# Reviewing mutations in a minibinder for a Planctomycetales iron-binding protein

The target is an iron-binding protein from Planctomycetales, or possibly one domain of it.

Target sequence: MADVTIRMRPNGPFLVEGKFELLDSDGNAFPLDPAKPAYALCRCGASANKPFCDGAHKNCDYESDEKAPSA

Starting binder sequence: SRKEEIIEMYEKMKRIAAEFTRLYEENGVSREYLEKKKEMLKKLEKMYDRFYKRVMKFLKEYGPDSQELKNMLSDGYMMLMMIEVKIEEFENAN

Backbone model:
């Protein structure tokens, strides 16, 4: 069973629930608060606080709601 | 100051989000409280829009170096989204 769940919000961020590490391209970890149950990661590329979502996707008309294939 | 006003806007949103959490925990699966929860979400959405605009104006005028304000944007949006998710979970279960 997965210890971390990643959900796509329609036309919005990845919602990451559970404990995880987020590393930059050099392998250095972003500071994450262990008391927080989830983080929202930018998908639209417009956040002022990348890699974290700040709602900018609403202002740039971001469209992405891909569905997983049926079982 | 302008930064203090922004912080006060954020703290006000936090108080509303805390009230949502309390109402959700005390009255969980209750249709009577669903409409109140949705009204709180709409209020928070409007407050976040004003807050976002104020922070972006501040960052433009005084430079993009305030990581504190940027983190408040992300934390504020996360509060709003978690409320949305909880309302959706209730509606889908009923």
């Amino acid at each position: 069973m997965a210890d971390v769940t990643i959900r796509m919000r329609p036309n919005g961020p990845f919602l990451v629930e559970g404990k995880f590490e987020l590393l930059d391209s050099d392998g250095n970890a972003f500071p994450l608060d262990p008391a927080k149950p989830a983080y929202a990661l930018c998908r639209c590329g417009a956040s002022a606080n990348k890699p974290f979502c700040d709602g900018a996707h609403k202002n740039c008309d971001y469209e992405s709601d891909e569905k997983a294939p049926s079982a | 100051s302008r930064k203090e006003e922004i912080i006060e806007m954020y703290e006000k949103m936090k108080r509303i989000a805390a009230e949502f959490t309390r109402l959700y925990e005390e009255n969980g699966v209750s249709r009577e409280y669903l409409e109140k929860k949705k009204e709180m979400l709409k209020k928070l959405e409007k407050m976040y829009d004003r807050f976002y605009k104020r922070v972006m104006k501040f960052l433009k005028e005084y430079g993009p170096d305030s990581q504190e304000l940027k983190n408040m944007l992300s934390d504020g949006y996360m509060m709003l989204m978690m409320i949305e998710v909880k309302i959706e979970e209730f509606e889908n279960a009923n």

All structures and binding outcomes here are computed predictions, not measurements.

## p.Tyr77Gln

Probably, going by the prediction, p.Tyr77Gln leaves the binder holding the target far more tightly, and this candidate becomes the template. Tyr77, in binder helix 3, lies against target Cys53, Asp54 and Gly55 and hydrogen-bonds to His57. Glutamine keeps the first three contacts and gives up the histidine.

Binder Tyr52 now reaches target Asp54, Ala56 and Asn59, although binder Met56 and Met78 shed some contacts. The slimmer side chain may let helix 2 settle differently against the target.

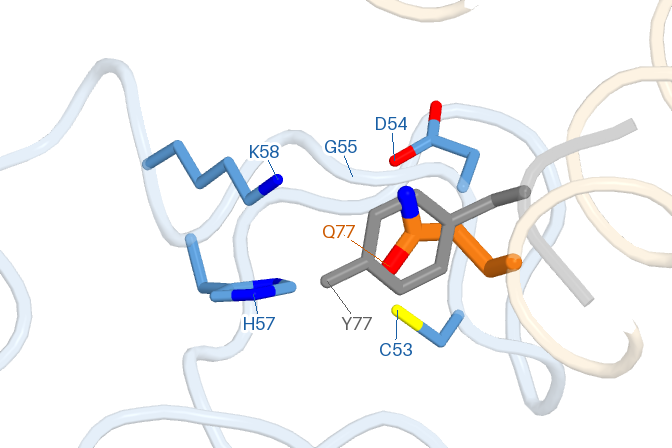
Close-up of p.Tyr77Gln with target Cys53 to Lys58, showing the old side chain in gray, the new in orange and target residues in blue. These views use one predicted model apiece and draw its polar contacts as dashes; the description keeps to bonds found in a majority of the models.

## p.Asn71Leu/p.Leu73Gln

One would expect p.Asn71Leu/p.Leu73Gln to bind far more weakly than the template. In helix 3, Gln73 touches target Asp54 as leucine does, but Leu71 cannot reproduce asparagine's hydrogen bond to target Asn49. Binder Gln67 and Ser74 also lose their bonds to Asn49, and Ser74 its bond to the target Cys53 backbone. This polar network appears to fail as a unit, though neither mutation is tested alone.

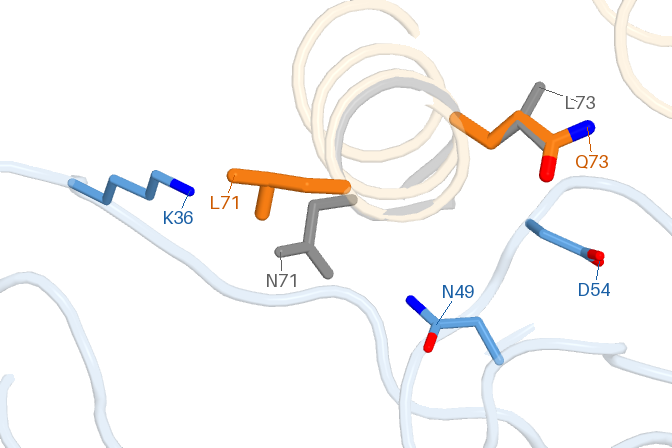
Close-up of p.Asn71Leu/p.Leu73Gln with target Lys36, Asn49 and Asp54.

## p.Ser74Met/p.Met78Trp

Predicted binding strength for p.Ser74Met/p.Met78Trp seems far lower than for the template. Binder Ser74 hydrogen-bonds to both target Asn49 and the Cys53 backbone, whereas methionine offers only a nonpolar contact with target Phe52. One helical turn along, Trp78 keeps methionine's contacts with target Lys36 and Pro37 and bonds to the Ala38 backbone. Lost serine bonds and added bulk are both plausible costs.

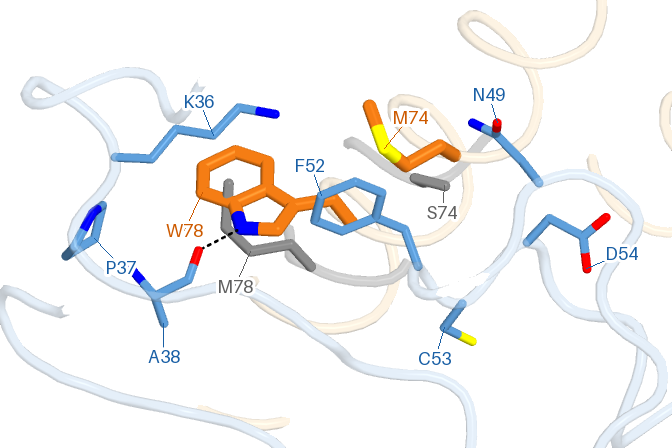
Close-up of p.Ser74Met/p.Met78Trp with target Lys36 to Ala38, Asn49 and Phe52 to Asp54.

## p.Asn71Gly/p.Gln77Arg

Consider p.Asn71Gly/p.Gln77Arg, which is predicted to worsen binding greatly. Glycine removes the bond from binder position 71 to target Asn49, and binder Gln67 loses its own too. Arg77 drops glutamine's contact with target Cys53 and brings a positive charge near target Lys58. Repulsion could add to the loss, as could glycine's tendency to loosen helices.

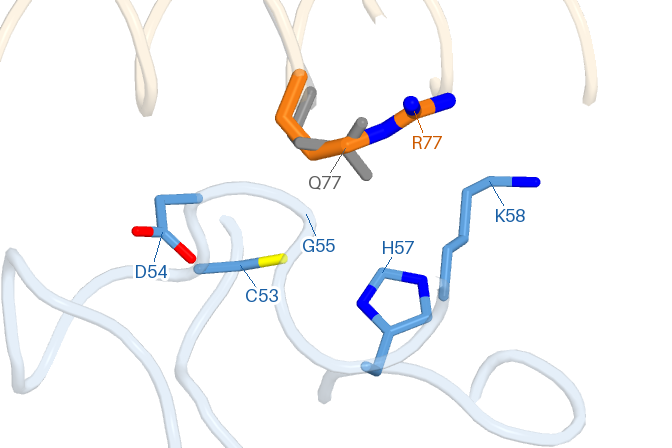
Close-up of p.Gln77Arg with target Cys53, Asp54, Gly55, His57 and Lys58.

## p.Lys70Phe/p.Glu89Pro

On the matter of p.Lys70Phe/p.Glu89Pro, predicted binding suffers. Binder Phe70 keeps lysine's backbone hydrogen bond to target Asn49 and adds contact with target Ala48. Pro89 loses glutamate's salt bridge to target Arg7, and binder Tyr52 slips away from target Asp54, Ala56 and Asn59. Proline may distort the end of helix 3, but the two effects cannot be separated.

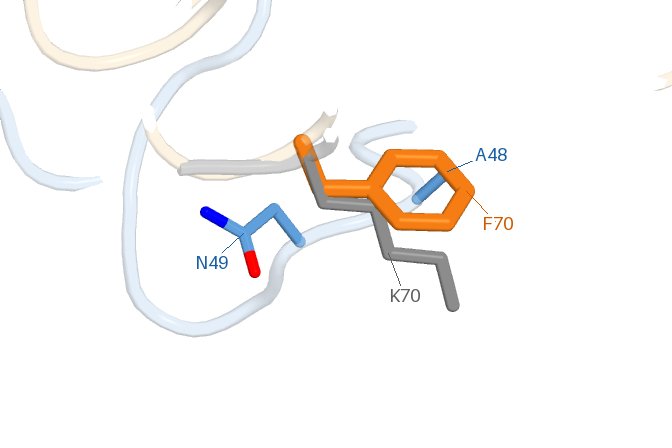
Close-up of p.Lys70Phe with target Ala48 and Asn49.

## p.Gln77Ser/p.Met78Arg

Checked in silico, p.Gln77Ser/p.Met78Arg looks like a downgrade in predicted binding. Of glutamine's three target partners, the short Ser77 reaches only Asp54. Arg78 replaces an uncharged side chain lying along target Lys36, Pro37 and Ala38 with a positive one close to that lysine. Thinner coverage and like-charge repulsion may both contribute.

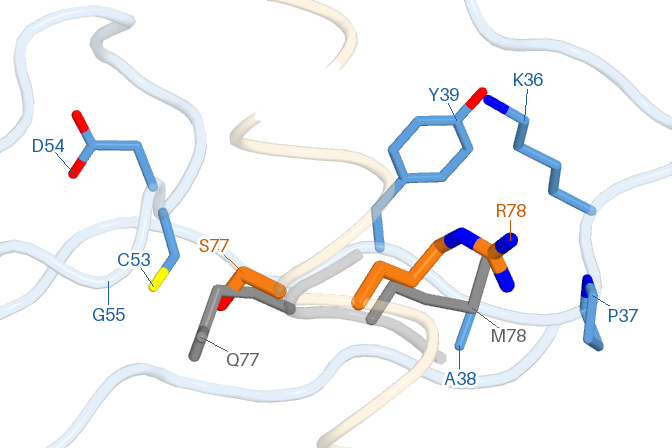
Close-up of p.Gln77Ser/p.Met78Arg with target Lys36 to Tyr39 and Cys53 to Gly55.

## p.Asp75Pro/p.Glu84Leu

Probably, p.Asp75Pro/p.Glu84Leu leaves the binder with far weaker predicted binding. In the template, Asp75 forms a salt bridge with target Lys36, and Glu84 with target Arg9. Both charges disappear, and proline lands in the middle of helix 3, where it could cause a kink. The candidate cannot be placed reliably on the target, so its new contacts are unknown.

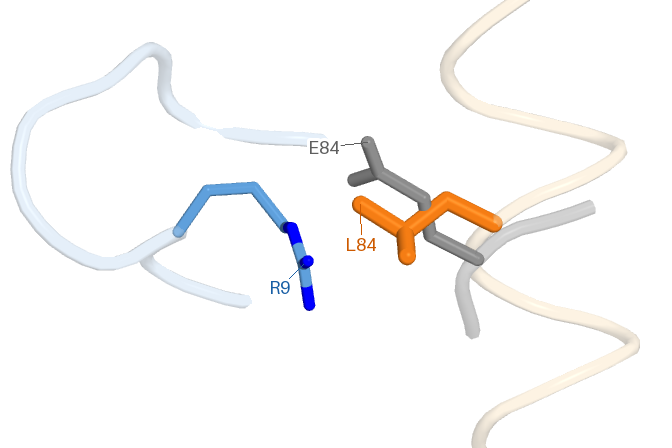
Close-up of p.Glu84Leu with target Arg9.

## p.Gln67Glu

One would expect p.Gln67Glu to bind about as tightly as the template, which stays in place. Gln67, early in binder helix 3, hydrogen-bonds to target Asn49, while glutamate finds no lasting partner. That particular bond therefore seems dispensable while the rest of the network holds.

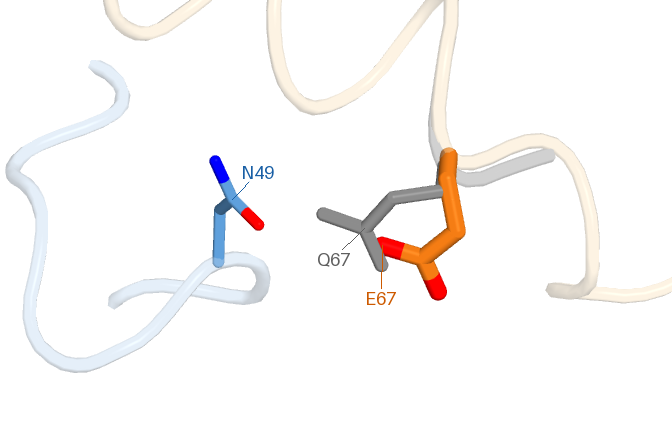
Close-up of p.Gln67Glu with target Asn49.

## p.Met82Lys

Predicted binding strength for p.Met82Lys seems lower than for the template. Met82, in binder helix 3, covers target Leu15, Glu17, Pro37 and Ala38. Lysine forms a salt bridge with Glu17 but lets go of Leu15, and binder Met78 loses target Lys36. The charge pair apparently does not repay the lost hydrophobic contact and the cost of stripping water from lysine.

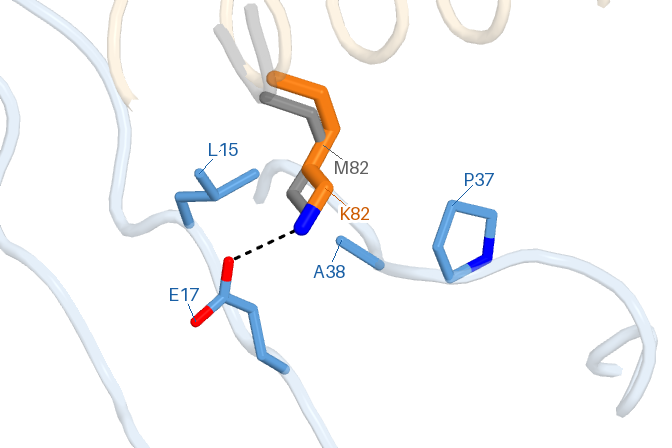
Close-up of p.Met82Lys with target Leu15, Glu17, Pro37 and Ala38.

## p.Tyr62Glu/p.Gln77Glu

Consider p.Tyr62Glu/p.Gln77Glu, which tends to worsen predicted binding. Position 62, in binder helix 2, has no persistent target contact with either side chain. Glu77 gains a salt bridge to target Lys58 but loses contact with target Asp54, and binder Tyr52 loses target Asn59. The nearby aspartate may disfavor another acid, though an indirect effect from position 62 remains possible.

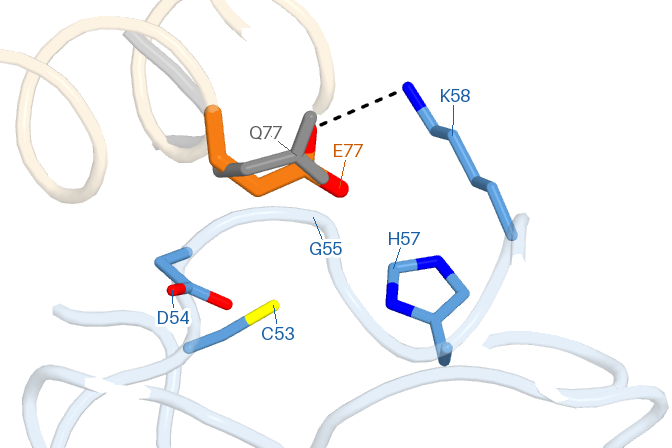
Close-up of p.Gln77Glu with target Cys53, Asp54, Gly55, His57 and Lys58.

## p.Met81Phe/p.Glu89Tyr

On the matter of p.Met81Phe/p.Glu89Tyr, predicted binding suffers badly. Met81, in binder helix 3, rests against target Arg9, Pro13 and Leu15. Phenylalanine trades Leu15 for target Ala40 and Cys53, while binder Gln77 loses Cys53, which suggests the ring displaces its neighbor. Tyr89 also gives up the salt bridge to target Arg7 without a replacement.

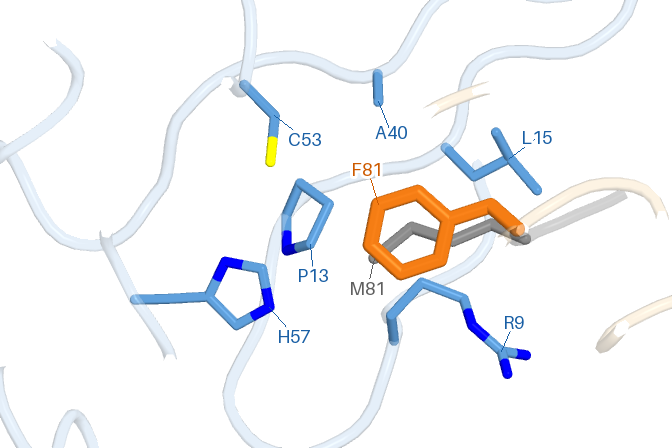
Close-up of p.Met81Phe with target Arg9, Pro13, Leu15, Ala40, Cys53 and His57.

## p.Gln77Leu/p.Val85Asn

Checked in silico, p.Gln77Leu/p.Val85Asn looks like a major downgrade in predicted binding. Binder Leu77 touches the same target residues as glutamine. Asn85 keeps valine's contacts with target Arg7 and Arg9 and adds a hydrogen bond to Arg9. Binder Tyr52, Met78 and Met81 each lose a partner, but the contacts do not readily explain so large a drop.

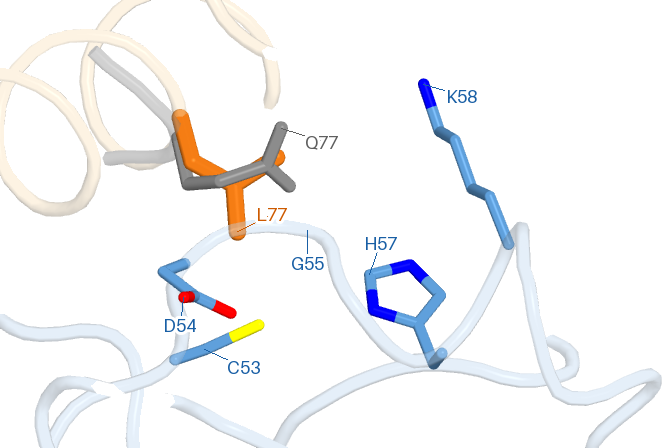
Close-up of p.Gln77Leu with target Cys53, Asp54, Gly55, His57 and Lys58.

## p.Tyr48His/p.Met81Glu

Probably, p.Tyr48His/p.Met81Glu leaves the binder with tighter predicted binding, and it becomes the template. In binder helix 2, His48 loses tyrosine's hydrogen bond to the target Asp54 backbone and hardly reaches that residue. Glu81 keeps methionine's contacts with target Arg9, Pro13 and Leu15 and adds a salt bridge to Arg9.

Elsewhere, binder Met56 regains target Ala48 and Gln77 reaches target His57, while binder Tyr52 and Met78 each lose a partner. Adding a complementary charge without sacrificing local fit is a plausible benefit, but neither mutation can take sole credit.

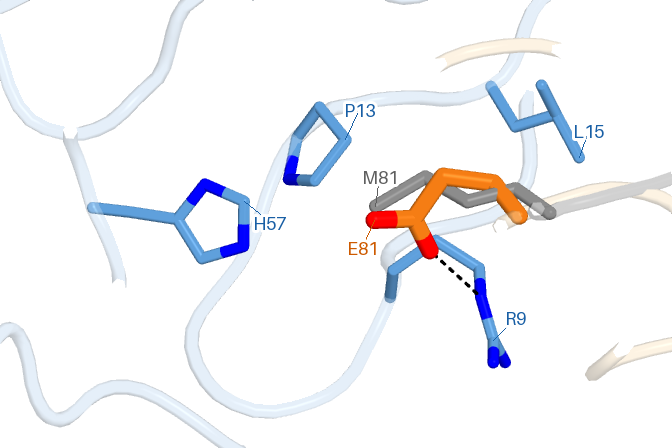
Close-up of p.Met81Glu with target Arg9, Pro13, Leu15 and His57.

## p.Lys70Ser/p.Ser74Met

One would expect p.Lys70Ser/p.Ser74Met to bind far more weakly than the new template. Binder Ser70 still touches target Asn49 but lacks the backbone bond seen with lysine. Met74 exchanges serine's two hydrogen bonds for contacts with target Tyr39 and Phe52, and binder Asn71 also loses its bond to Asn49. Both candidates carrying Met74 fall sharply, suggesting that this site needs a small polar group.

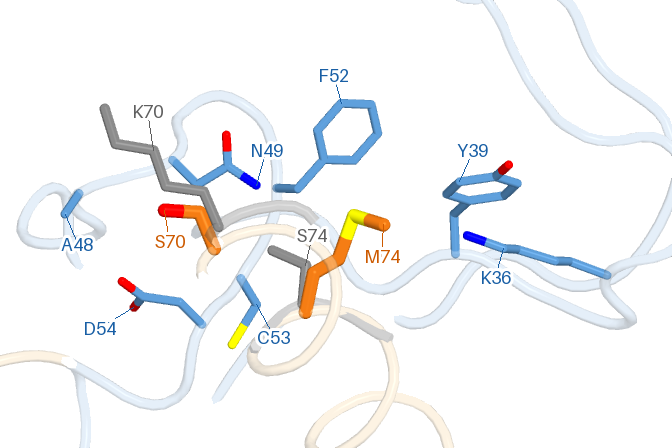
Close-up of p.Lys70Ser/p.Ser74Met with target Lys36, Tyr39, Ala48, Asn49 and Phe52 to Asp54.

## p.Glu61Asp/p.Glu89Lys

Predicted binding strength for p.Glu61Asp/p.Glu89Lys seems about level with the template, which is kept. Binder position 61, in helix 2, makes no stable target contact either way. Lys89 replaces the salt bridge to target Arg7 with a like charge, at little apparent cost. That bridge thus seems minor, and its loss alone is unlikely to explain the Pro89 and Tyr89 candidates.

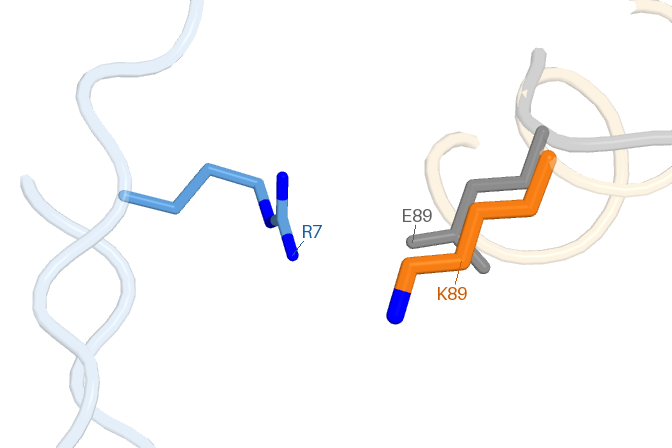
Close-up of p.Glu89Lys with target Arg7.

## p.Tyr52Met/p.Glu81Tyr

Consider p.Tyr52Met/p.Glu81Tyr, which is predicted to worsen binding. Binder Met52 keeps tyrosine's contact with target Ala56 but shifts from Asp54 to Gly55. Tyr81 gives up the salt bridge to target Arg9 and hydrogen-bonds to target His57, while binder Gln77 loses target Cys53 and His57. As with phenylalanine, a ring at 81 may crowd Gln77, although position 52 could share the blame.

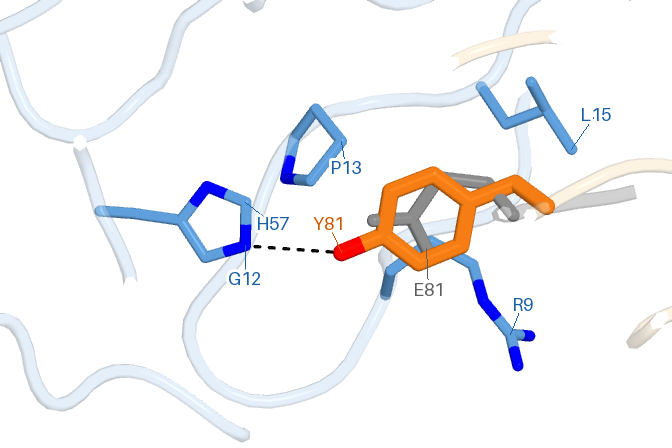
Close-up of p.Glu81Tyr with target Arg9, Gly12, Pro13, Leu15 and His57.

## The final template

The best design carries p.Tyr48His/p.Tyr77Gln/p.Met81Glu. It is predicted to bind far better than the starting design, with a confidently modelled interface.

Final binder sequence: SRKEEIIEMYEKMKRIAAEFTRLYEENGVSREYLEKKKEMLKKLEKMHDRFYKRVMKFLKEYGPDSQELKNMLSDGQMMLEMIEVKIEEFENAN

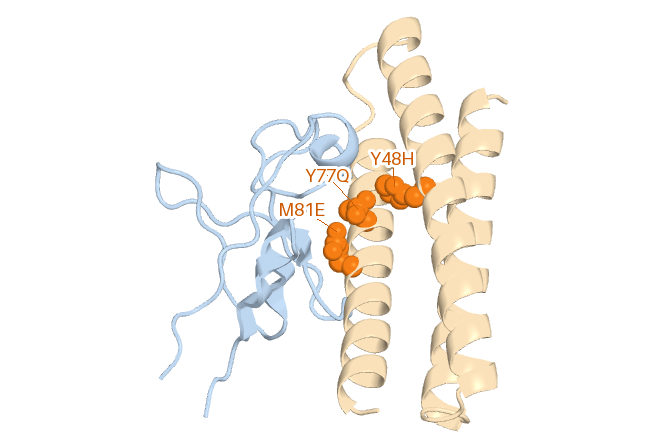
The final complex, with the target in pale blue, the binder in pale orange and side chains that differ from the start as orange spheres.

## What the predictions favor

Binder helix 3 carries most of the interface, supported by Tyr52 and Met56 from helix 2. Against target Cys53 to His57, the predictions favor a medium-length, neutral polar side chain at binder position 77. Glutamine beats tyrosine directly, and candidates with arginine, serine, glutamate or leucine all fare worse than glutamine, though each carries a second mutation.

Around target Asn49, they favor keeping the hydrogen bonds from binder Asn71, Ser74 and the Lys70 backbone. Flexible, nonpolar methionines at binder positions 78 and 82 suit target Leu15, Pro37 and Ala38. The target's positive charges are met by binder acids: Asp75 for Lys36, and Glu81, Glu84 and Glu88 for Arg9, with Val85 alongside. Binder positions 61, 67 and 89 tolerate at least some change.

The predictions argue against lysine at 82 and, on evidence from paired mutations, against bulk at 74, rings at 78 or 81, arginine at 77 or 78, and proline or glycine in helix 3. A new salt bridge is most promising when it preserves the surrounding contacts.